# Designing a minibinder against a PadR-like transcriptional regulator

The binder covers a mostly helical surface on a PadR-like family transcriptional regulator from Methanobrevibacter. Aromatic and aliphatic side chains lie there alongside polar and charged ones, many of them basic. The binder is a 69-residue miniprotein that meets this surface mainly with its second and third helices and the loop between them.

Target sequence: MDINESLKNEYSKFFRENKVLQHSVNGFSRFLILWTIKHNGKIHGYAIMKEIDEFFGILIDDGSLNKISPSKIYPILNKMEETGLITSNSEIQDNKELKFYEITDKGNFLLEYIRENYLKIKNTSKGSLFFEEFLD

Starting binder sequence: NDEDEEEADEAARRLIAELQARMLAEAEGEEREKARIAFEILDELFDDYPRFQLAVLQFLYMGQRAAQQ

The two are predicted to dock like this:
């Protein structure tokens, strides 16, 4: 193995093993899943996966992230229901039972609390100037 | 490695506890009770990702400090 091949293997290993990035994406995805459920009001697990994949679209297309899988999302949804952040219900549609998810008051409280704190920062004199220039 | 990640997570959990106590001590009125409720929910939502939880908490502290100006 020449030295250039060894250096390429080292860079590939570094990118594969970037645990800080993985940790941050995984944490943010839980927030994003909760927000997605709130924003849609009532949503099936398949559609949640589609929304998450679309949010990360460019990163998935370039190989930086994998698509979220059923084996990844459903444990998250079960945990959110167990802790009271969302609820699930079943409906019969075309003689098939379909499960959907909805946010609870507890889940909404957290999202609104974060939003309120975002607004406090945005409404500082420097924050207002910055956000008005780039977001409107 | 896995031991380094666990060490970083343990450090983040200690810092979360310290920052939450500080935020509650500095919070006033209804904001203290709202913070207490939010902190319990954050612990449940992000228990596997304490380093990300700490970043969220730091963001919330910025908001608390901004509102007191």
């Amino acid at each position: 193995m020449d030295i250039n091949e060894s250096l390429k293997n080292e860079y590939s290993k570094f990118f594969r093993e970037n645990k800080v990035l993985q940790h941050s994406v995984n944490g943010f995805s839980r927030f994003l899943i909760l927000w997605t459920i709130k924003h849609n009001g009532k949503i099936h697990g398949y559609a949640i996966m589609k929304e998450i994949d679309e949010f990360f679209g460019i990163l998935i297309d370039d190989g930086s992230l994998n698509k979220i899988s059923p084996s990844k999302i459903y444990p998250i949804l079960n945990k959110m229901e167990e802790t009271g952040l969302i609820t699930s219900n079943s409906e019969i549609q075309d003689n098939k039972e379909l499960k959907f998810y909805e946010i609870t008051d507890k889940g909404n409280f957290l999202l609104e609390y974060i939003r309120e704190n975002y607004l406090k920062i945005k409404n500082t004199s420097k924050g207002s100037l910055f956000f008005e220039e780039f977001l409107d | 490695n896995d031991e380094d990640e666990e060490e970083a997570d343990e450090a983040a959990r200690r810092l979360i506890a310290e920052l939450q106590a500080r935020m509650l001590a500095e919070a006033e009125g209804e904001e203290r009770e709202k913070a207490r409720i939010a902190f319990e929910i954050l612990d449940e939502l992000f228990d596997d990702y304490p380093r990300f939880q700490l970043a969220v908490l730091q963001f919330l502290y910025m908001g608390q400090r901004a509102a007191q100006q």

All structures and effects described here come from computational prediction, and real binding may differ. Each design makes one swap in the parent sequence, meaning the best binder so far, and is compared with it.

Design 1. Introducing K34R is predicted to leave binding to the target intact. In the binder's second helix, Lys34 rests against the target's Phe109 and Tyr113 and forms a salt bridge with Glu116. Arginine also has a long stem and a positive tip, and it does the same jobs. A separate salt bridge, from binder Glu31 to target Lys120, disappears at no evident cost. The parent sequence keeps Lys34.

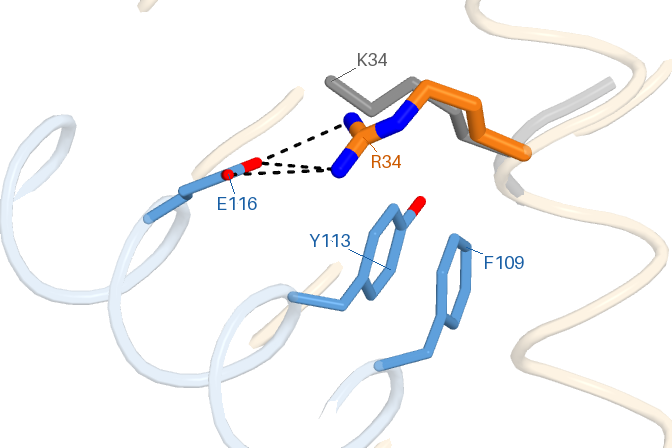
K34R beside the target's Phe109, Tyr113 and Glu116, with the old side chain in gray, the new one in orange and target residues in blue. Each close-up shows one of several predicted models, with close polar atoms joined by dashes; the discussion ignores those that don't recur across predictions.

Design 2. Let's talk about Y49D. It is expected to help binding to the target. Tyr49, in the binder's loop, lies against the target's His23, Asn26, Gly27 and Arg30, whereas aspartate only grazes His23. Elsewhere, binder Phe52 and Val56 gain contact with target Phe31, and binder Ile41 with Phe109. The binder also loses links from Glu5 to Lys19, Leu45 to Met80 and Asp47 to Arg30. Removing the bulky ring may let the helices settle better against the target's aromatic residues. Y49D joins the parent sequence.

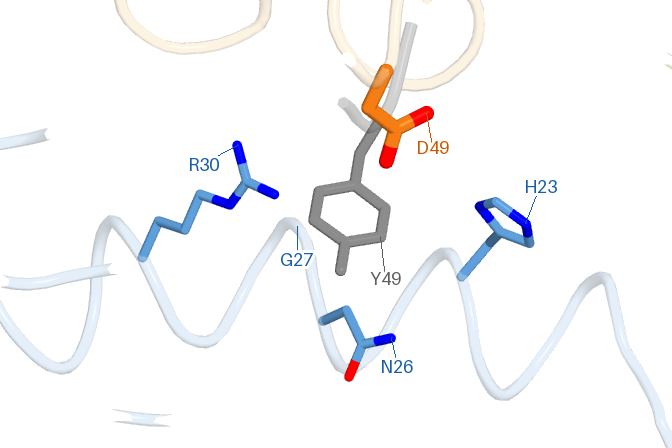
Y49D with the target's His23, Asn26, Gly27 and Arg30.

Design 3. Under D49N, predicted binding to the target is essentially unaffected. Where Asp49 has only a glancing contact, asparagine hydrogen-bonds to the target's Asn26 and the backbone of His23. Binder Arg51 also regains its hydrogen bond and contact with His23. Since the neutral amide does as well as the acid, the benefit of replacing tyrosine probably comes from smaller size more than from charge. Asp49 stays.

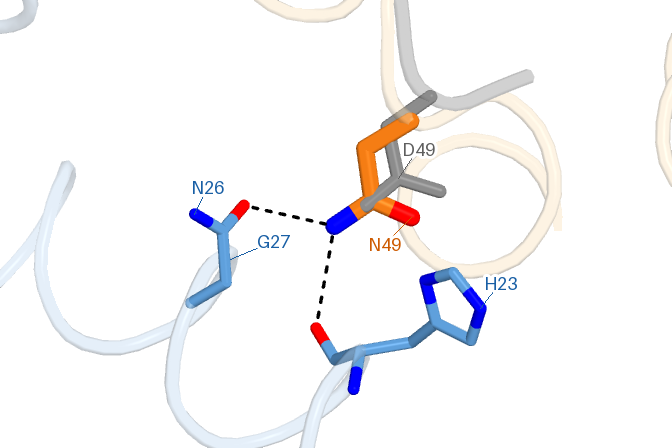
D49N with the target's His23, Asn26 and Gly27.

Design 4. Introducing K34F should, by the prediction, leave binding about where it is. The binder's new ring keeps lysine's contacts with the target's Phe109 and Tyr113 but cannot form the salt bridge to Glu116. A hydrogen bond involving the backbone appears between binder Phe59 and target Asn117. The salt bridge seems dispensable, at least when a nonpolar side chain covers the aromatic pair. The swap is not kept.

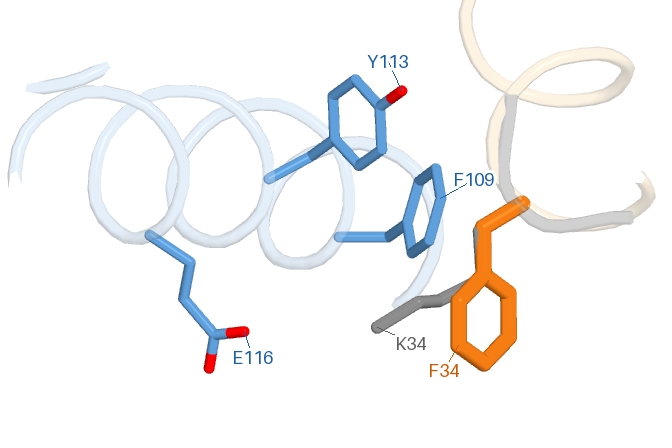
K34F with the target's Phe109, Tyr113 and Glu116.

Design 5. Consider V56L. It makes little difference to modelled binding. Val56, in the binder's third helix, touches the target's Phe31, and so does the longer leucine. Binder Arg51 again picks up its hydrogen bond and contact with His23. There appears to be room for the extra carbon but no reward for it, and the parent sequence retains Val56.

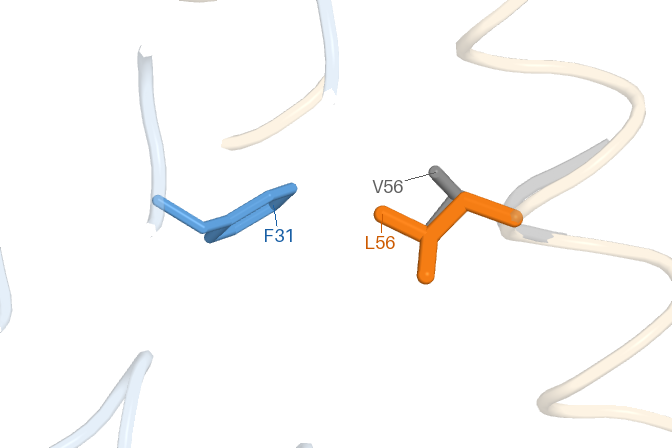
V56L next to the target's Phe31.

Design 6. Under I41A, binding to the target is predicted to be worse. Ile41, in the binder's second helix, sits among the target's Leu85, Phe109, Leu110 and Lys106, whose long stem is also nonpolar. Alanine only brushes Thr83, Leu85, Lys106 and Leu110. The binder's Lys34 loses its salt bridge to Glu116, while its Glu5 gains one to Lys19. A lone methyl group probably leaves this hydrophobic patch underfilled, and Ile41 stays.

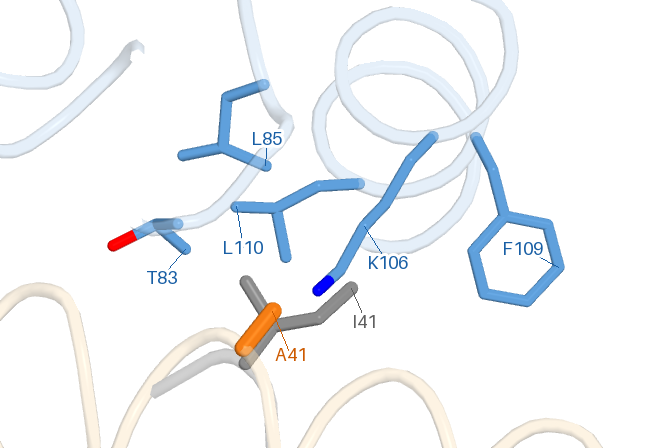
I41A among the target's Thr83, Leu85, Lys106, Phe109 and Leu110.

Design 7. Introducing I41L is expected to preserve binding to the target. Leucine holds on to the target's Leu85 and Phe109, though it gives up isoleucine's contacts with Lys106 and Leu110. The backbone hydrogen bond between binder Phe59 and target Asn117 also appears. Leucine matches isoleucine in volume, which suggests that nonpolar bulk matters more here than exact branching. With no clear gain, the parent sequence is unchanged.

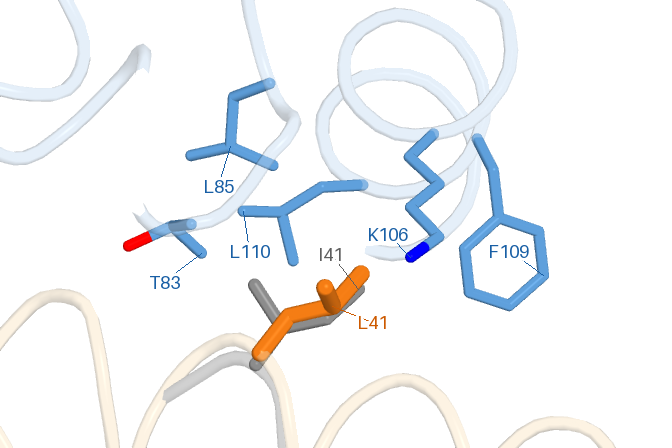
I41L among the target's Thr83, Leu85, Lys106, Phe109 and Leu110.

Design 8. Let's talk about E44D. It doesn't appreciably change computed binding. Glu44, late in the binder's second helix, leans on the target's Thr83. Aspartate keeps both that contact and the negative charge despite being one carbon shorter, so the precise reach of this acid seems unimportant. Glu44 is retained.

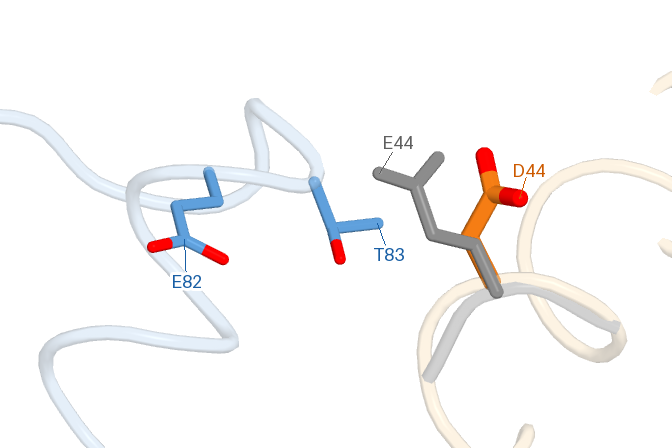
E44D near the target's Glu82 and Thr83.

Design 9. Under E31S, predicted binding to the target is much the same. Glu31, early in the binder's second helix, forms a salt bridge with the target's Lys120. Serine is short and uncharged and makes no lasting contact. Ion pairs exposed to water often contribute little because each partner is well solvated alone, and that may be the case here. The swap is set aside.

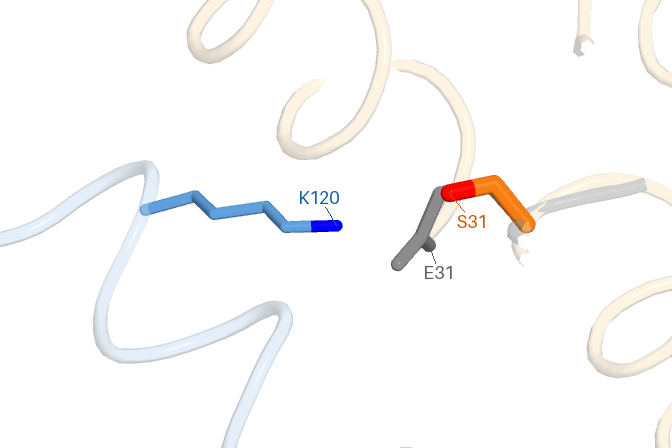
E31S and the target's Lys120.

Design 10. Introducing V56A is predicted to have little effect on binding. The binder's Val56 reaches the target's Phe31, whereas alanine has no persistent contact with the target. With alanine, valine and leucine all performing alike, this position looks like a minor contributor, perhaps because binder Phe52 already covers Phe31. The parent sequence keeps valine.

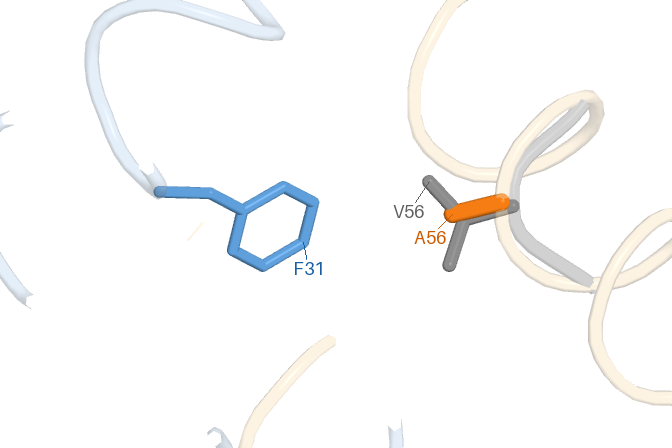
V56A next to the target's Phe31.

Design 11. Now take I41R. It is expected to hurt binding severely. The binder's Ile41 nestles against the target's Leu85, Lys106, Phe109 and Leu110, but with arginine the binder cannot be placed reliably, so there are no new contacts to interpret. A likely reason is that a positive charge is costly to bury among nonpolar side chains, especially beside Lys106. The swap is discarded.

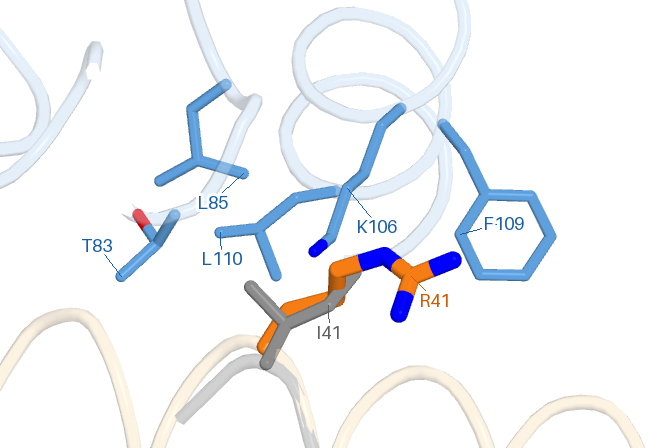
I41R with the target's Thr83, Leu85, Lys106, Phe109 and Leu110.

Design 12. Under F59L, modelled binding to the target is worse. Phe59, in the binder's third helix, spans the target's Asn117, Tyr118 and Ile121, while leucine reaches only Ile121. Binder Leu60 gains contact with Ile114, but binder Phe52 leaves Ser24, and binder Leu45 loses its backbone hydrogen bond to Arg30. The broad ring seems to cover this patch in a way that a smaller aliphatic group cannot. Phe59 stays.

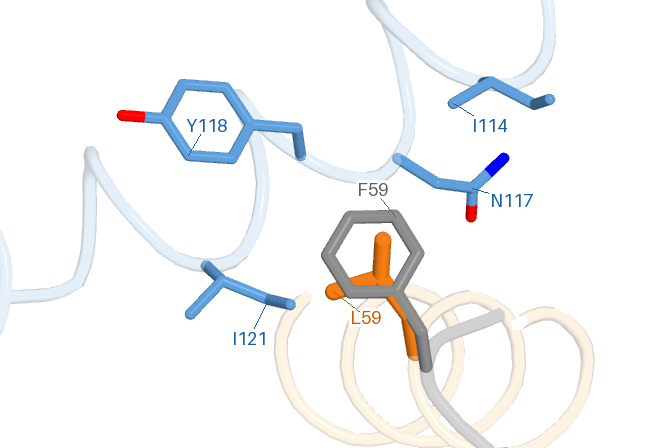
F59L with the target's Ile114, Asn117, Tyr118 and Ile121.

Design 13. Introducing A38P is predicted to lower binding to the target. Ala38, midway along the binder's second helix, touches the target's Tyr113. Proline keeps that contact and adds Phe109, and the hydrogen bond between binder Phe59 and target Asn117 appears. However, binder Ile41 loses Phe109 and binder Leu42 loses Leu110. Proline lacks the amide hydrogen that a helix needs, so it may distort the next turn, which carries both residues. The parent sequence keeps Ala38.

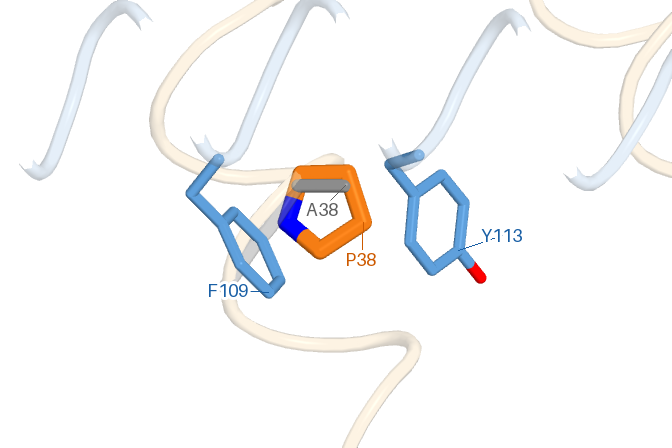
A38P against the target's Phe109 and Tyr113.

Design 14. Let's talk about D47E. It leaves predicted binding about the same. Asp47, in the binder's loop, forms a salt bridge with the target's Lys79, and glutamate does likewise. Lysine's flexible side chain can presumably meet an acid of either length. Since both residues are negative, this design does not test whether the charge itself is needed. Asp47 remains.

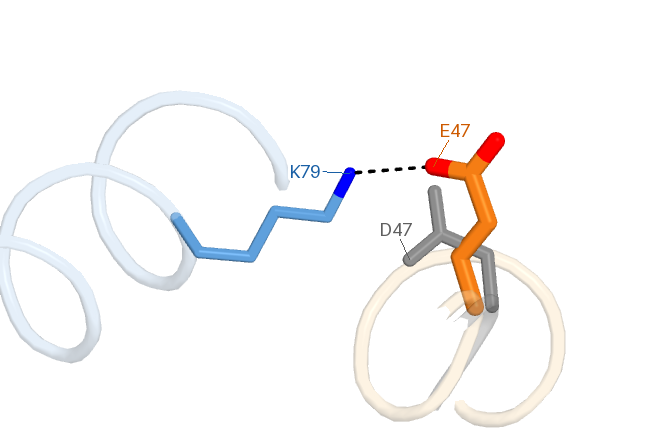
D47E and the target's Lys79.

Design 15. Under I41V, binding to the target is expected to be worse. Valine keeps the binder's contacts with the target's Leu85, Lys106 and Leu110 but no longer reaches Phe109. It is just one carbon smaller than isoleucine, yet like alanine it falls behind, while the full-sized leucine holds level. The patch therefore seems to need a nonpolar side chain large enough to fill it. Ile41 is kept.

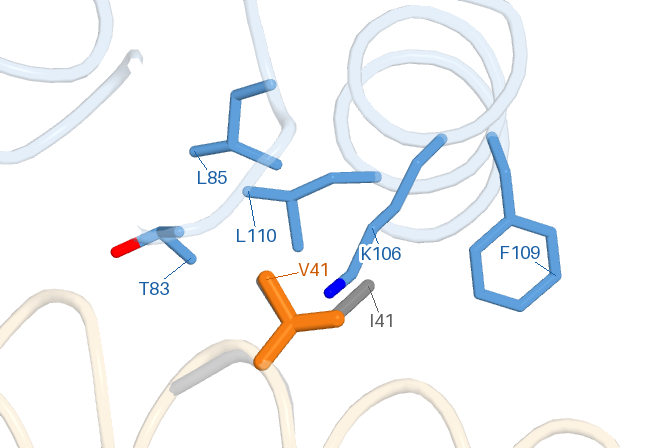
I41V among the target's Thr83, Leu85, Lys106, Phe109 and Leu110.

Design 16. Introducing K34I is predicted to leave binding intact. Isoleucine lies against the target's Phe109 and Tyr113 as lysine does, without the salt bridge to Glu116. Binder Ala38 gains contact with Phe109, and binder Phe59 forms its backbone hydrogen bond with Asn117. Lysine, arginine, phenylalanine and isoleucine all offer hydrocarbon surface to the aromatic pair, which may be why they perform alike. Lys34 stays in the parent sequence.

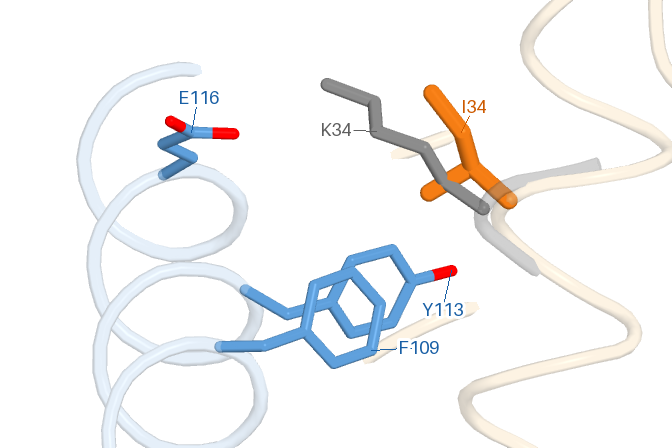
K34I with the target's Phe109, Tyr113 and Glu116.

Design 17. Consider L45W. It helps binding to the target in the model. Leu45, at the end of the binder's second helix, touches the target's Leu85 and makes a backbone hydrogen bond to Arg30. Tryptophan keeps both and extends its packing to Arg30, Phe31, Leu34, Met80 and Leu110. Binder Ile41 gives up Leu85, while binder Leu60 gains Ile114 and binder Glu5 pairs with Lys19. The large indole ring appears to fill a mostly hydrophobic hollow that leucine only partly occupies. L45W is carried forward.

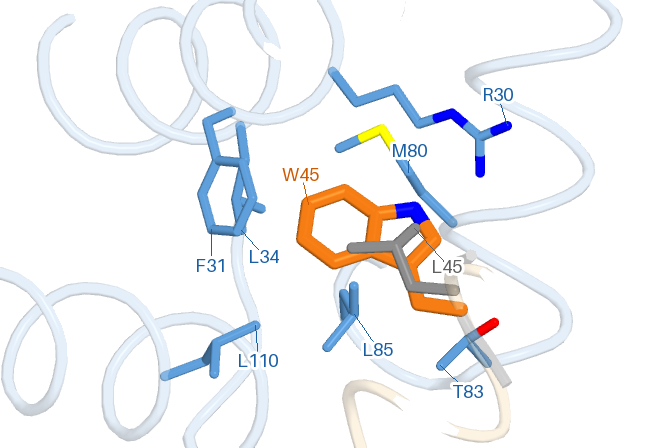
L45W among the target's Arg30, Phe31, Leu34, Met80, Thr83, Leu85 and Leu110.

The best design overall combines Y49D and L45W. Its predicted binding is far better than that of the starting binder, and its interface is modelled with confidence.

Final binder sequence: NDEDEEEADEAARRLIAELQARMLAEAEGEEREKARIAFEILDEWFDDDPRFQLAVLQFLYMGQRAAQQ

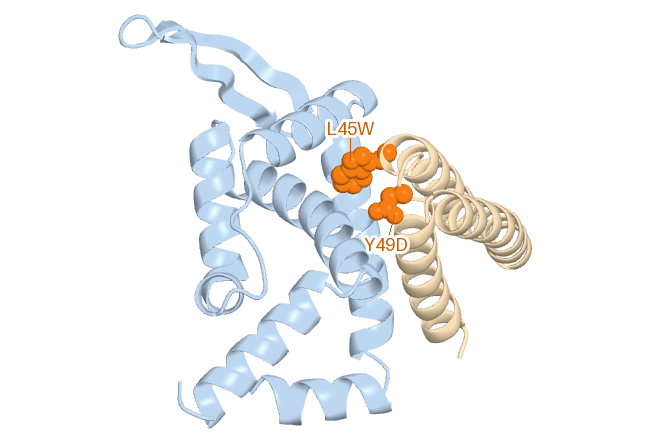
The whole final complex, with the target in pale blue, the binder in pale orange and the side chains that differ from the start as orange spheres.

For this target, the predictions favor a binder that fills its nonpolar patches with side chains of the right size. They favor tryptophan at binder position 45, in the hollow around the target's Phe31, Leu34, Met80 and Leu85. Position 41, near the target's Lys106 and Leu110, does best with isoleucine or leucine, and position 59 prefers phenylalanine to leucine against Asn117, Tyr118 and Ile121. The binder's Leu42, Phe46, Phe52 and Leu60 extend this hydrophobic face, although their individual importance is untested.

In the binder's loop, the predictions favor a small polar residue, aspartate or asparagine, at position 49. They leave more freedom at positions 31, 34 and 56, and accept either acid at 44 and 47. The extra hydrogen bonds from Asn49 bring no clear predicted gain, and losing the salt bridge from position 31 or 34 brings no clear loss. The choices to avoid are a smaller side chain at 41 or 59, a bulky tyrosine at 49, a helix-breaking proline at 38 and, above all, arginine at 41.